Interviewer: Which surface does this nanobody cover on its target, a plasmid mobilization protein from Ruminococcus flavefaciens?

The target is: MNDYNYKYKHKKRAHTRDESERREKVTSLRSSETELKKIQKNAKDAGMSVNNYLNIVGANGRKALTPAIMVQIQNTINYACSMIELHEPDAVVTMQEGVNDLWQKLM

The starting binder is: QVQLQESGGGLVQAGGSLRLSCAASGSISGLDVLGWYRQAPGKQRELVAVIMRTKPMYADSVKGRFTISRDNAKNTVYLQMDSLRPEDTAVYYCNAQKFYTVKANYWGQGTQVTVSS

Designer: It covers a largely helical face that mixes hydrophobic side chains with asparagines and glutamines. Every structure and binding outcome here is a computed prediction, not a measurement. Numbering runs sequentially along each chain, without an antibody scheme. Mutations are always in the binder, each made on the best design so far, the incumbent.

Interviewer: What does Tyr100 to Phe do in CDR3?

Designer: Predicted affinity is essentially unchanged, so the incumbent stays. Hydrogen bonds to target Gln96 and Asn100 disappear, but the ring still lies against both, along with Ile77, Cys81 and Val99. The hydroxyl appears dispensable.

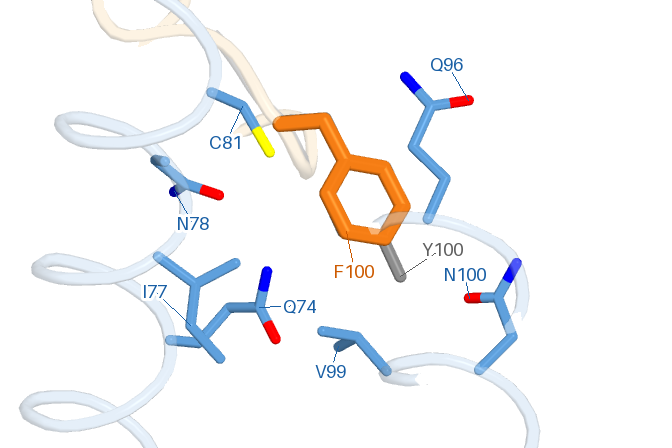
Tyr100 to Phe, with the old side chain gray, the new one orange, and target residues including Ile77, Cys81 and Asn100 blue. Dashes in these pictures mark polar contacts in a single prediction; the text counts only contacts that most of the models share.

Interviewer: And Tyr100 to Asp with Thr101 to Ser?

Designer: Predicted affinity decreases sharply, and the mutant cannot be placed reliably. Binder Thr101 only grazes the target, so I suspect the exchange of a ring for a charge in a partly hydrophobic site, though neither mutation is isolated.

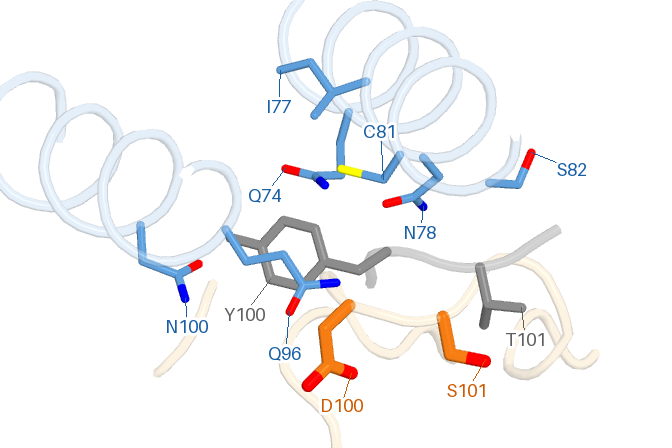
Tyr100 to Asp and Thr101 to Ser, near target Ile77, Cys81 and Ser82.

Interviewer: In CDR2, what about Met57 to Val with Tyr58 to Phe?

Designer: There is a large decrease in predicted affinity, with no dependable binding arrangement. Binder Met57 rests on target Pro67 and Met70, which a short, branched valine may fail to reach. Binder Tyr58 makes little contact, but its mutation could contribute.

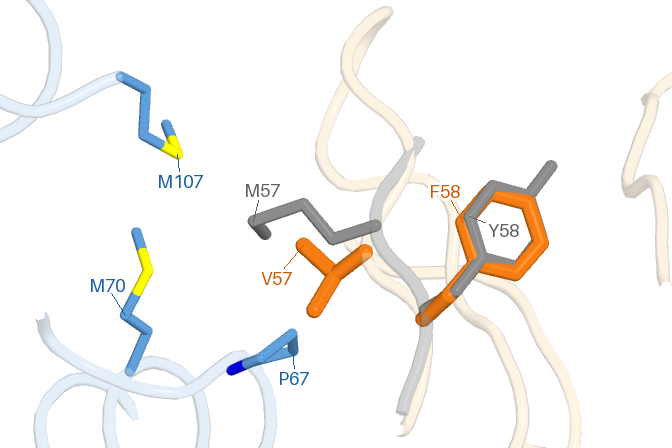
Met57 to Val and Tyr58 to Phe, overlaid on the earlier pose beside target Pro67 and Met70.

Interviewer: Val50 to Phe, alone?

Designer: Predicted affinity decreases steeply. Binder Val50 sits against target Val71, whereas the mutant's placement is uncertain. There is probably too little room for a ring.

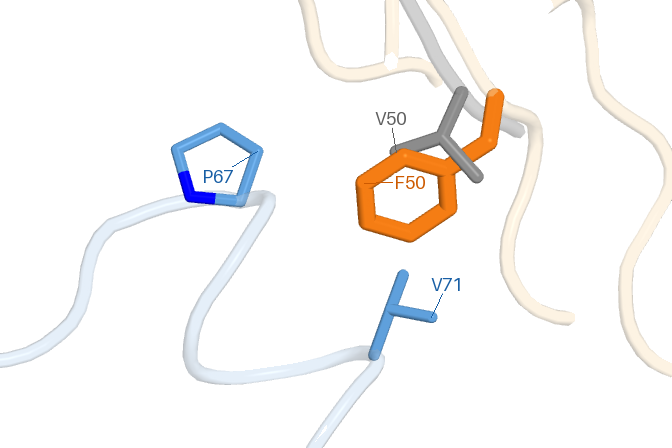
Val50 to Phe, beside target Pro67 and Val71.

Interviewer: How about Arg53 to Leu with Lys55 to Ile?

Designer: This pair decreases predicted affinity. Both new side chains touch target Met107, as the lysine does, but the arginine's hydrogen bond to target Asn100 is gone. Hydrophobic contact seems a poor substitute here.

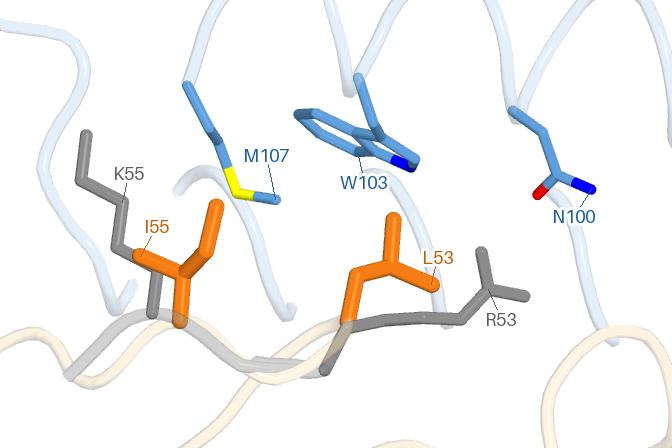
Arg53 to Leu and Lys55 to Ile, with target Asn100, Trp103 and Met107.

Interviewer: What happens with Phe99 to Thr?

Designer: Predicted affinity increases, and this mutant becomes the incumbent. Threonine keeps the contact with target Gln74 and gives up Trp103. Binder Gln97 gains a hydrogen bond to target Asn78, while binder Tyr100 gains contact with target Gln74 and loses its bond to the Gln96 backbone. The smaller residue may let the loop settle better.

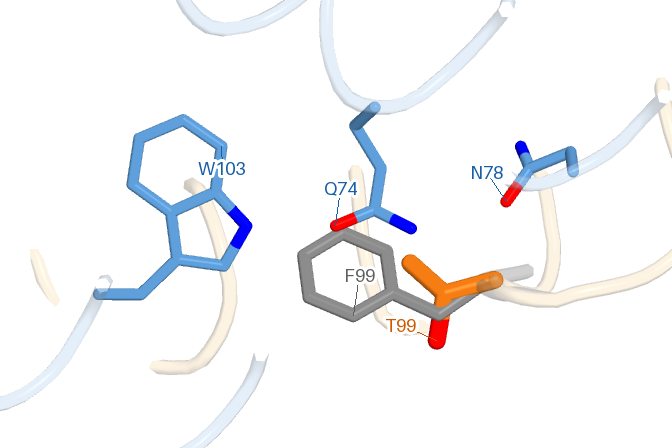
Phe99 to Thr, among target Gln74, Asn78 and Trp103.

Interviewer: Lys55 to Ile with Val102 to Thr?

Designer: Predicted affinity decreases greatly, and no trustworthy complex emerges. In the incumbent, Lys55 hydrogen-bonds to the backbone of target Met107, and Val102 lies against target Tyr79 and Ser82. An isoleucine side chain cannot make that bond, a possible cause.

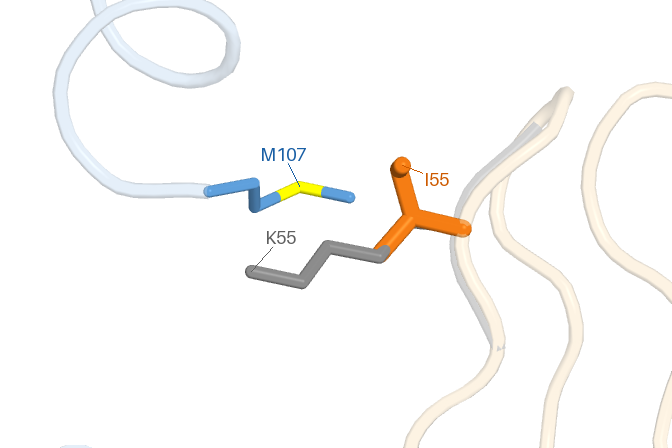
Lys55 to Ile, overlaid on the earlier pose beside target Met107.

Interviewer: And Thr99 to Gln with Thr101 to Phe?

Designer: The decrease in predicted affinity is large, and the docking is unreliable. Binder Thr99 contacts target Gln74, while Thr101 skims target Asn78 and Ser82. Either bulkier replacement might crowd the loop.

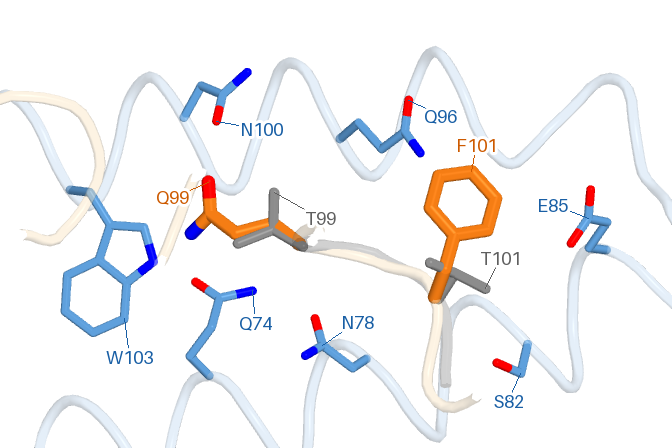
Thr99 to Gln and Thr101 to Phe, near target Gln74, Asn78 and Ser82.

Interviewer: What of Tyr58 to Asn with Tyr100 to Leu?

Designer: Predicted affinity decreases. Binder position 58 remains marginal. Leucine keeps the backbone hydrogen bond to target Asn78 but loses target Gln74, Ile77 and Asn100, suggesting that it fills this site less well than a ring.

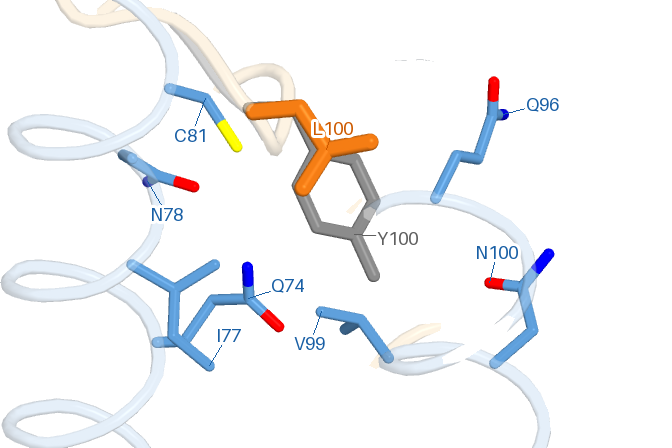
Tyr100 to Leu, with target Gln74, Ile77, Cys81 and Asn100.

Interviewer: Val33 to Ile, in CDR1, with Tyr100 to Gln?

Designer: Together they decrease predicted affinity severely, leaving the binding mode unresolved. Binder Val33 only brushes target Val71, so losing the tyrosine ring's broad contact is the likelier cause.

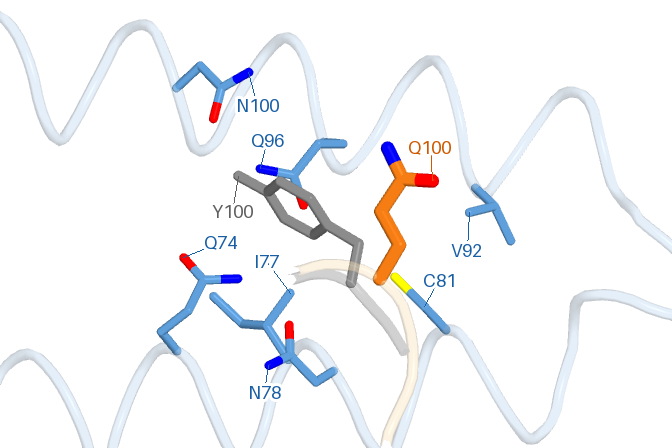
Tyr100 to Gln, near target Ile77, Cys81 and Gln96.

Interviewer: How does Arg53 to Gly with Met57 to Arg fare?

Designer: Its predicted affinity decreases. The new arginine still lies on target Pro67 and Met70, but glycine loses the hydrogen bond to target Asn100, and binder Met52 loses target Met107. That again suggests a role for binder Arg53, without isolating it.

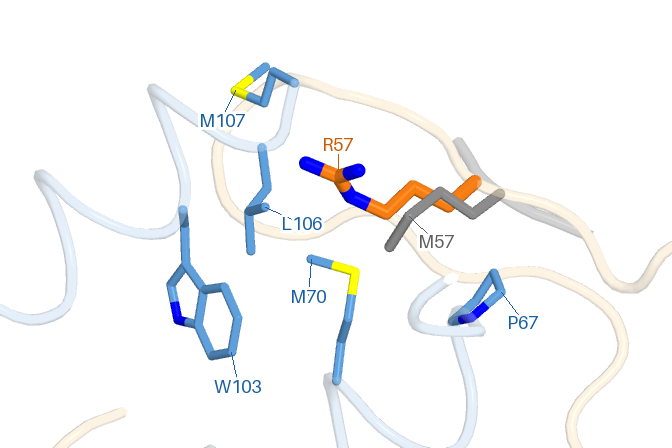
Met57 to Arg, with target Pro67, Met70 and Met107.

Interviewer: And Val50 to Asn?

Designer: Predicted affinity decreases markedly, with no credible fit. Asparagine is close to valine in size, but its amide probably suits hydrophobic target Val71 poorly. Given the phenylalanine result, both size and polarity seem to matter.

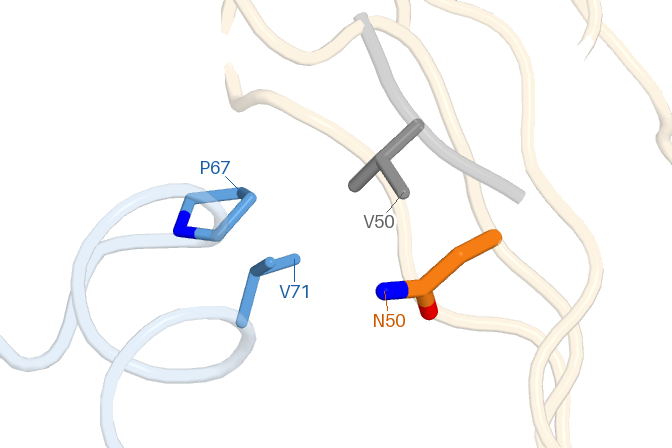
Val50 to Asn, beside target Pro67 and Val71.

Interviewer: Val33 to Gln with Val102 to Thr?

Designer: Predicted affinity increases, and both mutations carry forward. Glutamine trades a faint contact with target Val71 for a hydrogen bond to Asn75. Threonine, shaped like valine, keeps the old contacts and adds a hydrogen bond to target Ser82, as does binder Thr101. Binder Met52 gains target Val71 and loses Met107. Either mutation could be responsible.

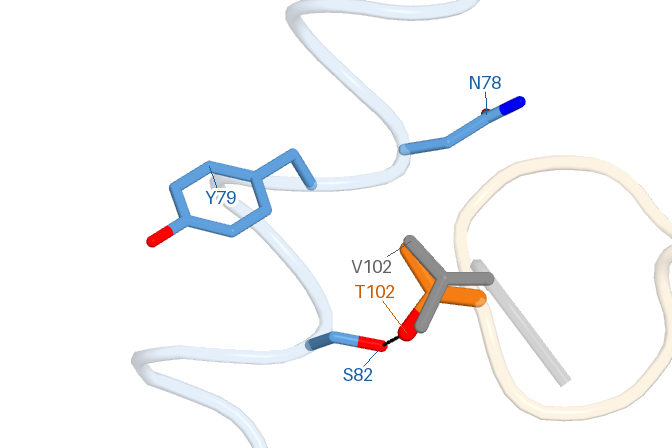
Val102 to Thr, with target Asn78, Tyr79 and Ser82.

Interviewer: What about Tyr58 to Met with Thr99 to Asp?

Designer: A large decrease in predicted affinity follows, and the mutant's position is doubtful. Binder Tyr58 is peripheral, so the cost may come from partly burying a charge against target Gln74.

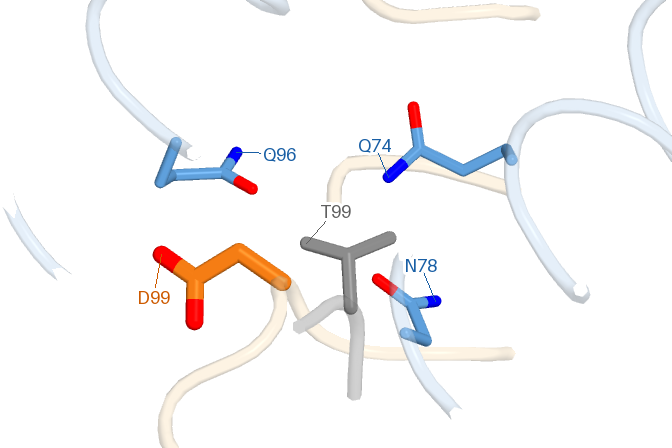
Thr99 to Asp, near target Gln74, Asn78 and Gln96.

Interviewer: Gln33 to Met with Thr54 to Gly?

Designer: This increases predicted affinity, giving a new incumbent. Methionine gives up the bond to target Asn75 to lie against Val71 and Gln74. Binder position 54 makes no lasting contact before or after, but glycine may let the loop adjust: neighbouring Arg53 now touches target Trp103 and hydrogen-bonds to Gln104. Binder Met52 regains target Met107, leaving Val71 and Gln74. The credit cannot be divided.

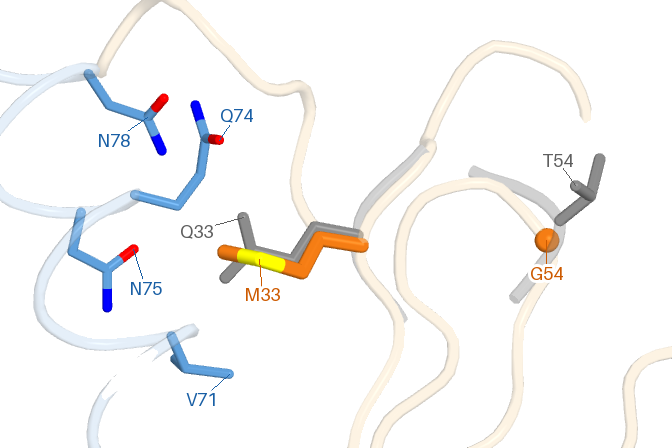
Gln33 to Met and Thr54 to Gly, with target Val71, Gln74 and Asn75.

Interviewer: And Tyr58 to Lys?

Designer: Predicted affinity holds about level, so the incumbent remains. Either side chain scarcely reaches target Pro67. Binder Met33 loses target Val71 and binder Arg53 loses target Met107, without evident cost.

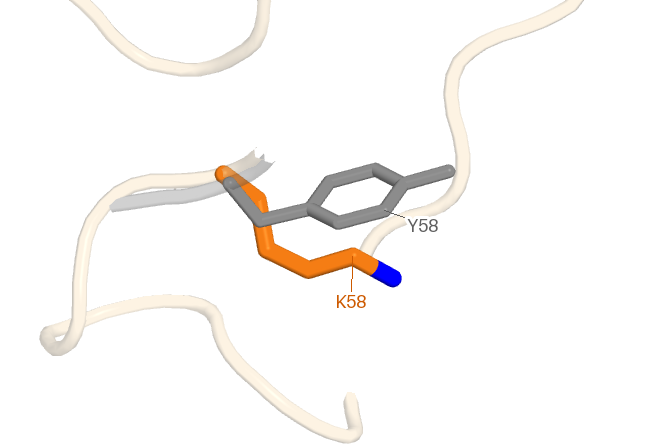
Tyr58 to Lys, with no target residue close enough to draw.

Interviewer: Which design is best overall?

Designer: The one carrying Val33 to Met, Thr54 to Gly, Phe99 to Thr and Val102 to Thr. Its predicted affinity is far above the start's, and its interface is modelled with confidence.

Its sequence is: QVQLQESGGGLVQAGGSLRLSCAASGSISGLDMLGWYRQAPGKQRELVAVIMRGKPMYADSVKGRFTISRDNAKNTVYLQMDSLRPEDTAVYYCNAQKTYTTKANYWGQGTQVTVSS

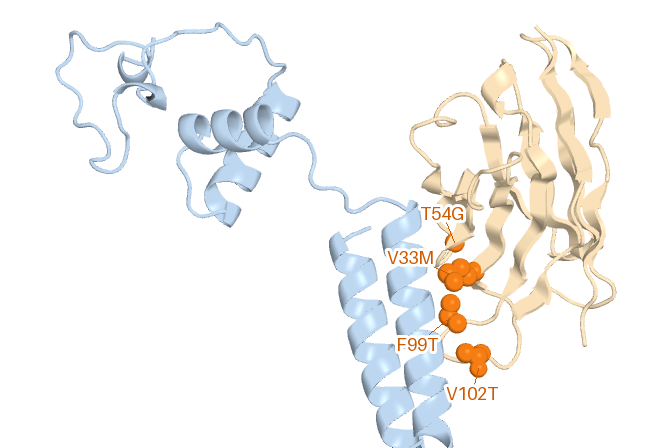
The final complex, with the target pale blue, the binder pale orange, and side chains that differ from the start as orange spheres.

Interviewer: So what does this target want from a binder?

Designer: In CDR3, the predictions favor an aromatic ring at 100, against target Ile77, Cys81 and Val99. Around it they favor a small, neutral threonine at 99, Gln97 bonding to target Asn75 and Asn78, and probably threonine at 102 for target Ser82.

Elsewhere they favor compact, hydrophobic valine at 50, with binder Met33, Leu47, Met52 and Met57 helping cover target Pro67, Met70, Val71, Trp103 and Met107. Binder Arg53 and Lys55 supply hydrogen bonds, perhaps helped by glycine between them.

They disfavor bulk or polarity at 50. Less certainly, since these mutations come in pairs, they disfavor losing the ring at 100, putting glutamine or aspartate at 99, shortening 57, or removing the hydrogen-bond donors at 53 and 55.